# Design review: a minibinder for a Paraburkholderia TfoX N-terminal domain protein

The target is a TfoX N-terminal domain-containing protein from Paraburkholderia, possibly a single domain of it.

Target sequence: MHGPNQDHGDLLASLRAVASRYDGVQERPLFWCPGFFMGTTMVAGVYDNQILLRLPENRVTALLETPGCSQFKPYGRGPMRQWLVFGVSSPAYRMLAELFEEAVSFVPVTFPSSKRRPNVPKRK

The starting design is a 76-residue minibinder with three helices: NKKHLKQLIRLIKIYFSQKNLNKKARKIKRFFKKKVRKLLRRLKKSKDSEEIKYYHWAIIFHLQIYQQLVSEAQAQ

A model of the two together, with the target as the first chain:
């Protein structure tokens, strides 16, 4: 059964599963878009039944060659060069855990205000 | 929903409360603060669910663009 609401729920569940591996990642389900944040910097989310993932620009460009991947352009403007978009049918979805790891490694290096804690080891 | 709007407004305030901005970053802040306020005003007046979703995402992504540009301006 593939309805728009069912895909949204499946995508969100998948993001929650991978995000749970990182103490620095917080879901903000109180917004009208389900988003995952490191501090105030968005790392991932679900938009229009697709996963949004923030990655280095060169990785987004490389991944555009993957079927079902595109660059995020929700209103046709702005520098969305760091945002990859893909759905459940893309090979990128099977790589979600690996790509999410890249995203959470990328964001704190690039946007220091996104760090929740100094370089103290996590015990989970 | 009214709780989602309050949380969005709180996030906006956090983004524009960053301290120790240099001259270039302050100009970026003024521009984006004005833009986001307009988007928020439109969001509050909208009664169409697709328009609400559009303005909500527009605000979120303007905040991300703002953060990126300020980070670049501050790193020089």
């Amino acid at each position: 059964m593939h309805g728009p609401n069912q895909d949204h729920g499946d995508l969100l569940a998948s993001l929650r599963a991978v995000a749970s591996r990182y103490d620095g990642v917080q879901e903000r389900p109180l917004f009208w878009c389900p988003g995952f944040f490191m501090g105030t910097t968005m790392v991932a989310g679900v938009y229009d039944n697709q996963i949004l993932l923030r990655l280095p620009e060169n990785r987004v460009t490389a991944l555009l060659e993957t079927p079902g991947c595109s660059q995020f352009k929700p209103y046709g403007r702005g520098p969305m060069r760091q945002w990859l978009v893909f759905g459940v049918s893309s090979p990128a979805y099977r790589m979600l855990a690996e790509l999410f790891e890249e995203a959470v490694s990328f964001v704190p290096v690039t946007f220091p205000s996104s760090k929740r804690r100094p370089n103290v080891p996590k015990r989970k | 929903n009214k709780k989602h709007l309050k949380q969005l407004i709180r996030l906006i305030k956090i983004y524009f409360s960053q301290k120790n901005l240099n001259k270039k970053a302050r100009k970026i802040k003024r521009f984006f603060k004005k833009k986001v306020r307009k988007l928020l005003r439109r969001l509050k007046k909208s009664k169409d669910s697709e328009e609400i979703k559009y303005y909500h995402w527009a605000i979120i992504f303007h905040l991300q663009i703002y953060q990126q540009l300020v980070s670049e301006a501050q790193a020089q």

The target site combines loops and strands. Its loops include Pro29 to Cys33, Thr40, and a stretch bearing Phe72, Tyr75 and Met80, while its strands supply Met42, Tyr47, Leu52, Arg54 and Trp83. The binder meets this surface mainly through helices 1 and 3.

All structures and binding changes here are computed, not measured. Each variant is made from the best design so far, called the working design, and compared with it.

## 1. p.His4Trp, p.Leu11Phe, p.Ile65Tyr

Predicted binding for the p.His4Trp, p.Leu11Phe and p.Ile65Tyr variant shows a gain over the starting design. On binder helix 1, Trp4 keeps target Phe31 and adds Trp32, while Phe11 leaves target Thr40 for Arg28, Leu30 and Phe37. On helix 3, Tyr65 retains target Pro79 but loses Met80. Broader aromatic packing may help, though no edit is isolated. All three carry forward.

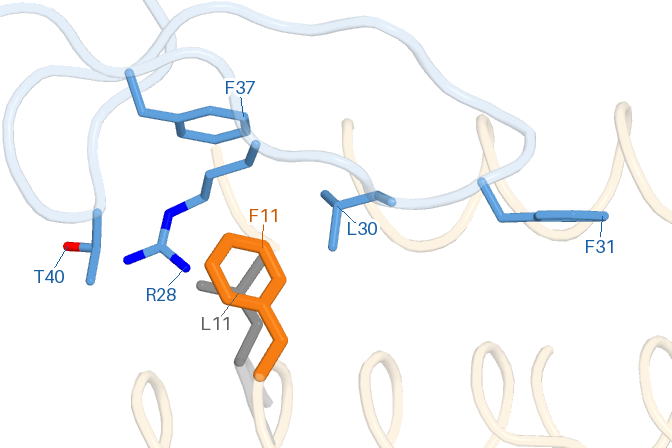
The p.Leu11Phe edit, with the old side chain gray, the new one orange, and target Arg28, Leu30, Phe37 and Thr40 blue. Each close-up shows one of several predicted models, with close polar atoms joined by dashes; some don't hold up in repeat predictions, and the text doesn't count them.

## 2. p.Phe11Leu, p.Asp48Asn, p.Trp57Tyr, p.Phe61Asp

The p.Phe11Leu, p.Asp48Asn, p.Trp57Tyr and p.Phe61Asp variant outperforms the working design in predicted binding. The pose shifts. Binder Leu11 returns to target Thr40, and binder loop residue Asn48 grazes target Tyr75.

On helix 3, Tyr57 gives up the tryptophan's hydrogen bond to the target Trp32 backbone, keeps target Tyr47 and Leu52, and reaches Leu30, Phe72 and Met80. Binder Asp61 sheds much of the phenylalanine's packing but stays against target Met80 and hydrogen-bonds to Trp83. Tyr57 may take over the hydrophobic patch while the carboxylate accepts a bond from the indole. All four edits are kept.

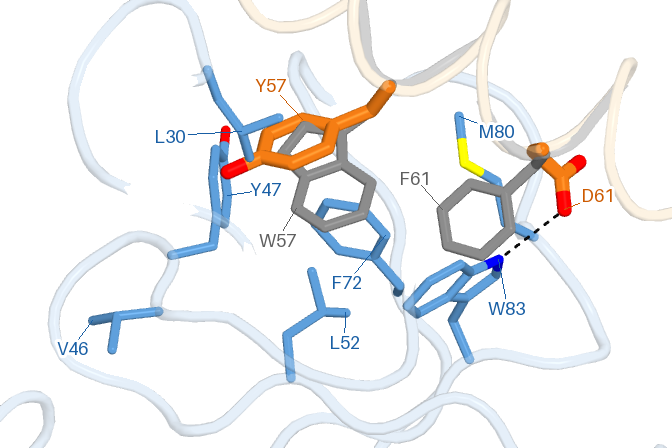
The p.Trp57Tyr and p.Phe61Asp edits near target Tyr47, Leu52, Phe72, Met80 and Trp83, with the old binder laid onto the new pose.

## 3. p.Trp4Leu, p.Tyr54Glu, p.Asp61Val, p.Gln67Thr

With p.Trp4Leu, p.Tyr54Glu, p.Asp61Val and p.Gln67Thr, predicted affinity decreases sharply. No reliable pose emerges, so only the old contacts offer clues. Binder Tyr54 normally lies against target Pro74, Tyr75, Arg77 and Met80, which glutamate probably covers poorly. Binder Val61 also lacks aspartate's means of bonding to target Trp83.

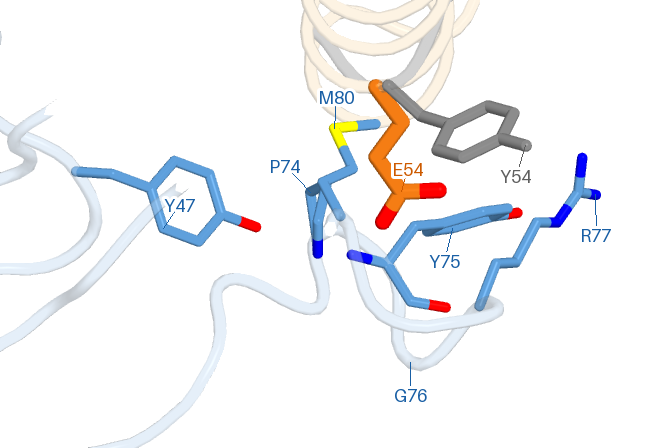
The p.Tyr54Glu edit, laid onto the earlier pose beside target Pro74, Tyr75, Arg77 and Met80.

## 4. p.Asp61Tyr

Put simply, the p.Asp61Tyr variant is predicted to bind far worse. The new ring packs against target Pro74 and Met80, but the bond to Trp83 disappears. The pose moves, separating binder Trp4, Tyr54 and Tyr57 from target Pro29, Met80 and Leu30, respectively. This lone edit suggests that a compact acceptor suits the position better than a bulky ring.

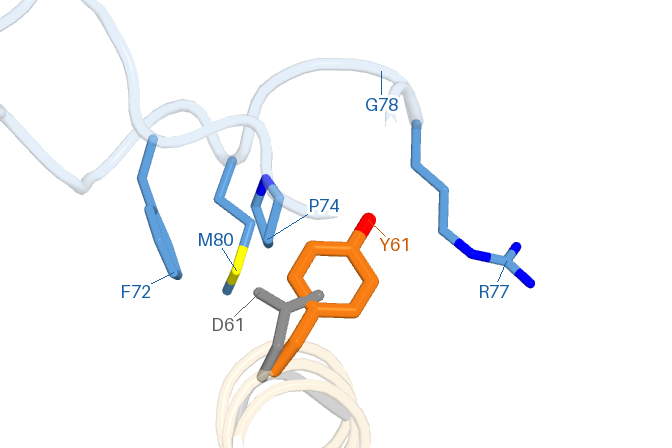
The p.Asp61Tyr edit near target Phe72, Pro74 and Met80, with the old binder laid onto the new pose.

## 5. p.Trp4Val, p.Lys19Thr, p.Ile52Ala, p.Tyr57Leu

Modelled binding under p.Trp4Val, p.Lys19Thr, p.Ile52Ala and p.Tyr57Leu is severely impaired. Binder Leu57 gains target Met42 but misses Leu30 and Met80. Binder Val4 loses target Pro29, and binder Ala52 trades target Phe31 for Trp32. Binder loop position 19 has no stable contact either way. The smaller side chains may together leave the interface underfilled.

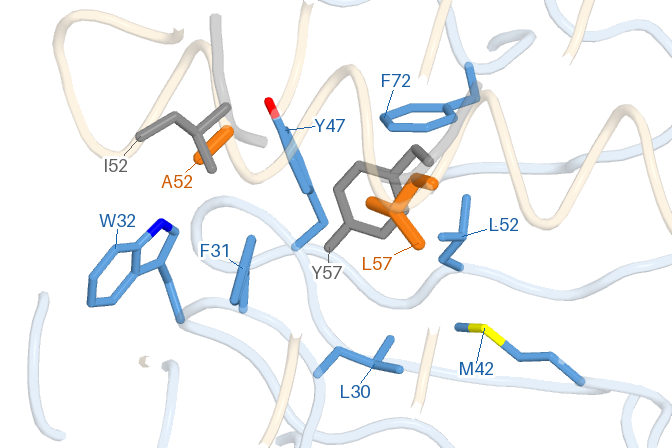
The p.Tyr57Leu and p.Ile52Ala edits with target Phe31, Trp32, Met42, Tyr47, Leu52 and Phe72.

## 6. p.Asn48Tyr, p.Tyr57Leu, p.Asp61Trp

The p.Asn48Tyr, p.Tyr57Leu and p.Asp61Trp variant is expected to bind far less avidly than the working design. In a shifted pose, binder Trp61 covers target Leu52, Phe72 and Met80 and touches Trp83 without a hydrogen bond. Binder Leu57 moves toward target Trp32 and Cys33, and binder Tyr48 finds no lasting partner. Binder Lys35 also approaches target Arg77. The lost bond and this like-charge pairing may outweigh the tryptophan's packing.

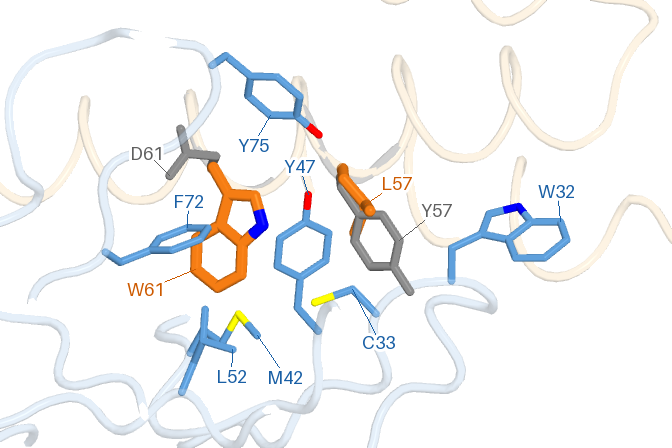
The p.Tyr57Leu and p.Asp61Trp edits near target Trp32, Cys33, Tyr47 and Phe72, with the old binder laid onto the new pose.

## 7. p.Ile14Glu, p.Tyr15Phe, p.Tyr55Asp, p.Gln64Arg

For p.Ile14Glu, p.Tyr15Phe, p.Tyr55Asp and p.Gln64Arg, the computed result is a large loss of binding. The complex cannot be placed with confidence. In the working design, binder Tyr15 and Gln64 hydrogen-bond to the target backbone at Thr40 and Met42, and binder Tyr55 bonds to target Arg77. Phenylalanine lacks the hydroxyl, and arginine could repel nearby target Arg54, but the effects cannot be separated.

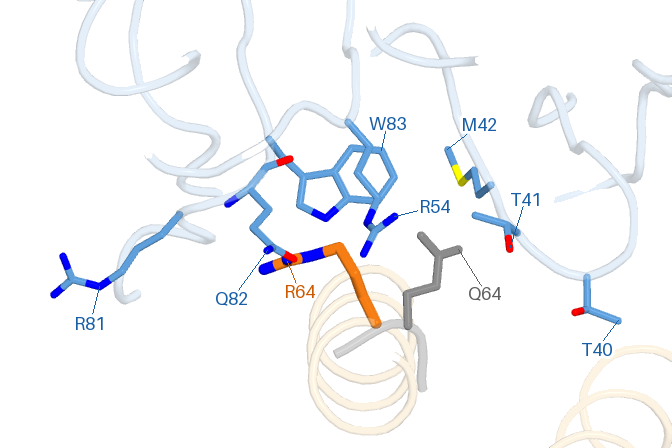
The p.Gln64Arg edit, laid onto the earlier pose beside target Thr41, Met42 and Arg54.

## 8. p.Leu11Ile, p.Lys19His, p.Glu51Gln, p.Tyr57Gln

The p.Leu11Ile, p.Lys19His, p.Glu51Gln and p.Tyr57Gln variant greatly underperforms the working design in predicted binding. Its pose is uncertain. Replacing binder Tyr57 is a plausible cause, since flexible, polar glutamine is a poor match for target Leu52, Phe72 and Met80. Changes to binder Leu11 and Glu51, which rest on target Thr40 and Tyr75, may contribute.

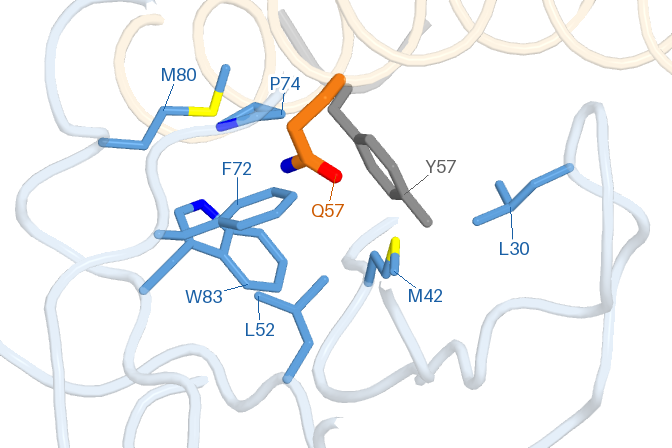
The p.Tyr57Gln edit, laid onto the earlier pose among target Leu30, Leu52, Phe72 and Met80.

## 9. p.Lys3Glu, p.Gln18His, p.Glu51Thr, p.Ala58Gly

Computed affinity falls steeply with p.Lys3Glu, p.Gln18His, p.Glu51Thr and p.Ala58Gly. Binder Glu3 only brushes target Pro29, where lysine packs. Binder His18 swaps target Pro112 for Phe111, and binder Thr51 loses target Tyr75. Binder Tyr54 and Tyr57 both lose target Met80, perhaps because glycine loosens helix 3 beside them.

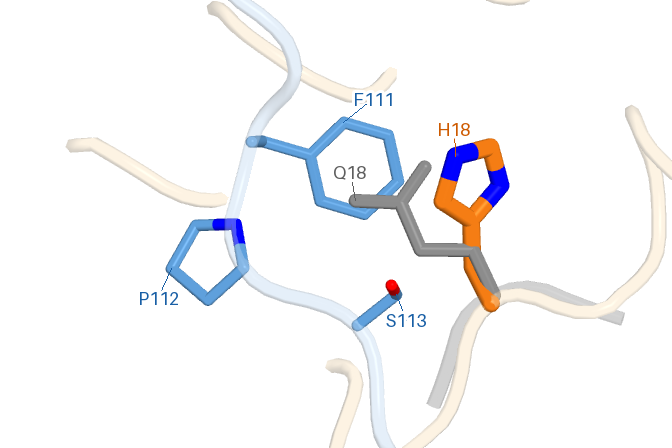
The p.Gln18His edit with target Phe111, Pro112 and Ser113.

## 10. p.Gln64Trp

The prediction for p.Gln64Trp is straightforward: it binds much worse. No dependable pose remains. Binder Gln64, on helix 3, fits against target Thr41, Met42 and Arg54 and bonds to the Met42 backbone. A large, rigid indole probably cannot reproduce that fit or the amide's bonding geometry.

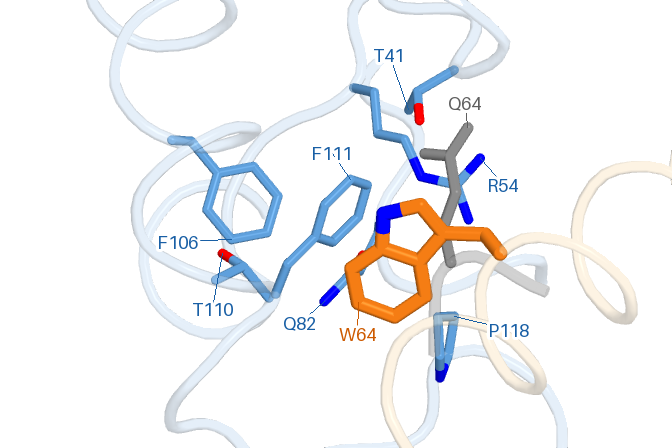
The p.Gln64Trp edit with target Thr41, Arg54, Gln82 and Phe106.

## 11. p.Gln68Asn

Predicted binding under p.Gln68Asn is impaired. Shortening this helix 3 side chain exchanges a hydrogen bond to target Gln82 for one to Arg54, which also bonds to the backbone of binder Gln64. The contacts alone do not explain the loss, though glutamine's longer reach may offer better geometry.

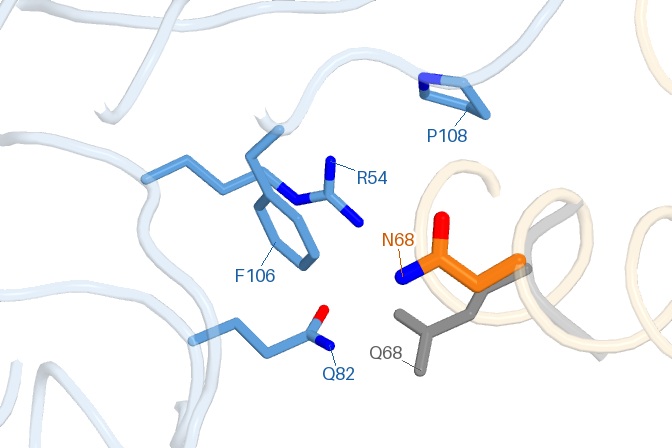
The p.Gln68Asn edit with target Arg54, Gln82, Phe106 and Pro108.

## 12. p.Lys53Tyr, p.Tyr54Phe, p.Gln64Asn

The p.Lys53Tyr, p.Tyr54Phe and p.Gln64Asn variant is expected to bind much less avidly than the working design. Its placement is unresolved. Asparagine may be too short to preserve binder Gln64's bond to target Met42, and a ring replacing binder Lys53 may crowd target Phe31 and Trp32. The role of binder Tyr54's hydroxyl remains unclear.

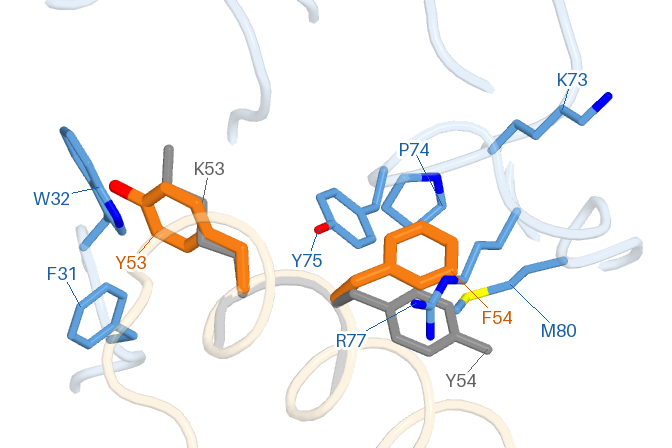
The p.Tyr54Phe and p.Lys53Tyr edits, laid onto the earlier pose near target Phe31, Trp32, Pro74 and Tyr75.

## 13. p.Tyr15Thr

Modelled binding for p.Tyr15Thr shows a large loss relative to the working design. Binder Tyr15 extends from helix 1 to lie against target Thr40 and bond to its backbone, whereas threonine makes no persistent contact. A hydroxyl apparently needs the ring's reach here. A new bond from binder Gln67 to target Thr40 does not compensate.

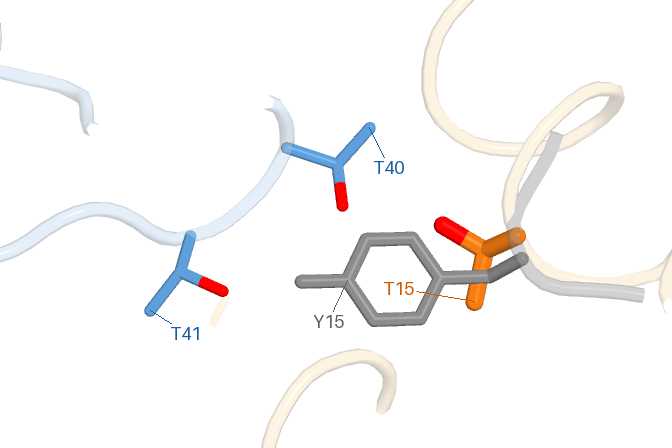
The p.Tyr15Thr edit with target Thr40 and Thr41.

## 14. p.Ile14Glu, p.Tyr54Asn, p.Gln64Lys

The p.Ile14Glu, p.Tyr54Asn and p.Gln64Lys variant falls far short of the working design in predicted binding. No trustworthy pose is found. The binder gives up the ring that covers target Pro74 and Tyr75, and lysine could put positive charge near target Arg54. Either may matter, as may charging binder position 14, which lightly touches target Thr40 in the working design.

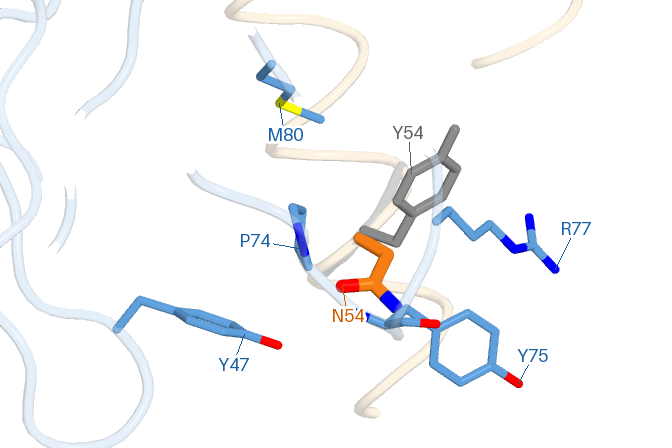
The p.Tyr54Asn edit, laid onto the earlier pose beside target Pro74, Tyr75, Arg77 and Met80.

## 15. p.Trp4Ile, p.Gln18Tyr, p.Lys53Trp, p.Ala58Val

With p.Trp4Ile, p.Gln18Tyr, p.Lys53Trp and p.Ala58Val, expected affinity decreases greatly. Binder Tyr18 bonds to the target Thr110 backbone, binder Trp53 adds target Tyr75, and binder Val58 meets target Met80 more fully. However, the pose shifts, binder Ile4 keeps only target Phe31, and binder Gln7, Ser49 and Glu51 lose contacts. The added bulk may gain local packing at the expense of overall fit.

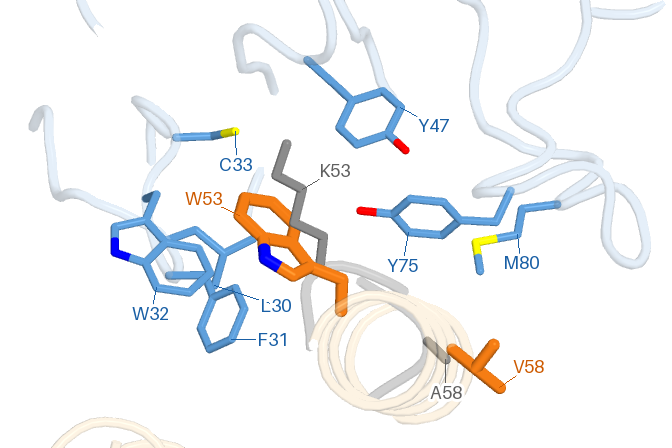
The p.Lys53Trp and p.Ala58Val edits with target Phe31, Trp32, Tyr75 and Met80.

## 16. p.Trp4Asp

In short, the p.Trp4Asp variant is predicted to bind better. Binder Asp4 loses target Pro29, stays against Leu30 and Phe31, and adds a hydrogen bond to the Phe31 backbone. Binder Gln7, Leu8 and Ile14 now pack against target Leu30, Phe31 and Thr40, respectively, while binder Ser49 and Lys53 leave target Phe31. A small acceptor may let helix 1 settle more closely. The edit is kept.

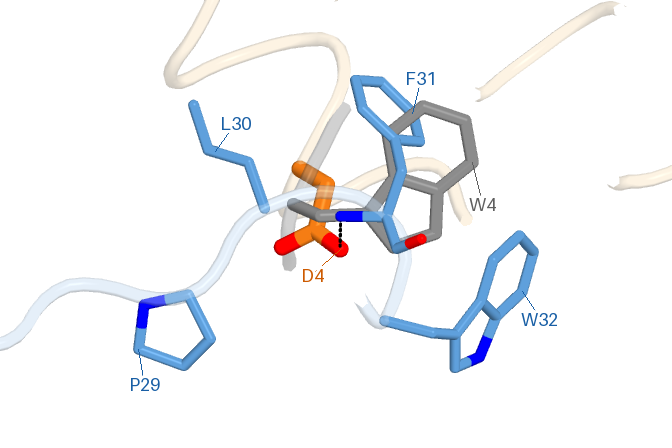
The p.Trp4Asp edit with target Pro29, Leu30, Phe31 and Trp32.

## The resulting design

Variant 16 is the best overall, with a confidently modelled interface and far better predicted binding than the start. Its net edits are p.His4Asp, p.Asp48Asn, p.Trp57Tyr, p.Phe61Asp and p.Ile65Tyr.

Final sequence: NKKDLKQLIRLIKIYFSQKNLNKKARKIKRFFKKKVRKLLRRLKKSKNSEEIKYYHYAIIDHLQYYQQLVSEAQAQ

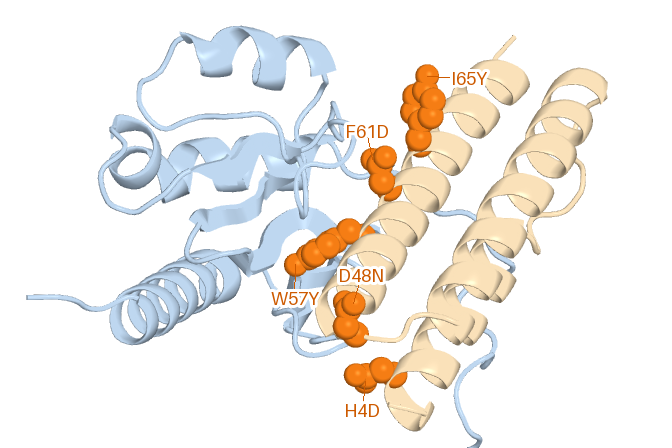
The final complex, with the target pale blue, the binder pale orange, and side chains that differ from the start as orange spheres.

## What this target wants

The predictions favor an aromatic center surrounded by well-placed hydrogen bonds. On binder helix 3, Tyr54 covers the target's Pro74 and Tyr75, and Tyr57 covers its Tyr47, Leu52, Phe72 and Met80. Every variant replacing either tyrosine fares much worse, though always with other edits present.

Single edits give firmer evidence for the polar contacts. They favor binder Asp61 for target Trp83, binder Gln64 for the target Met42 backbone, and binder Gln68 for target Gln82. On helix 1, they favor a short Asp4 and a long Tyr15 for the target backbone at Phe31 and Thr40. Binder Asn48 and Tyr65 are carried along without evidence of individual benefit.

The predictions argue against large rings at binder positions 61 and 64 and shorter side chains at 15 and 68. More tentatively, they disfavor positive charge at 64, glycine at 58, and added bulk that displaces the established pose.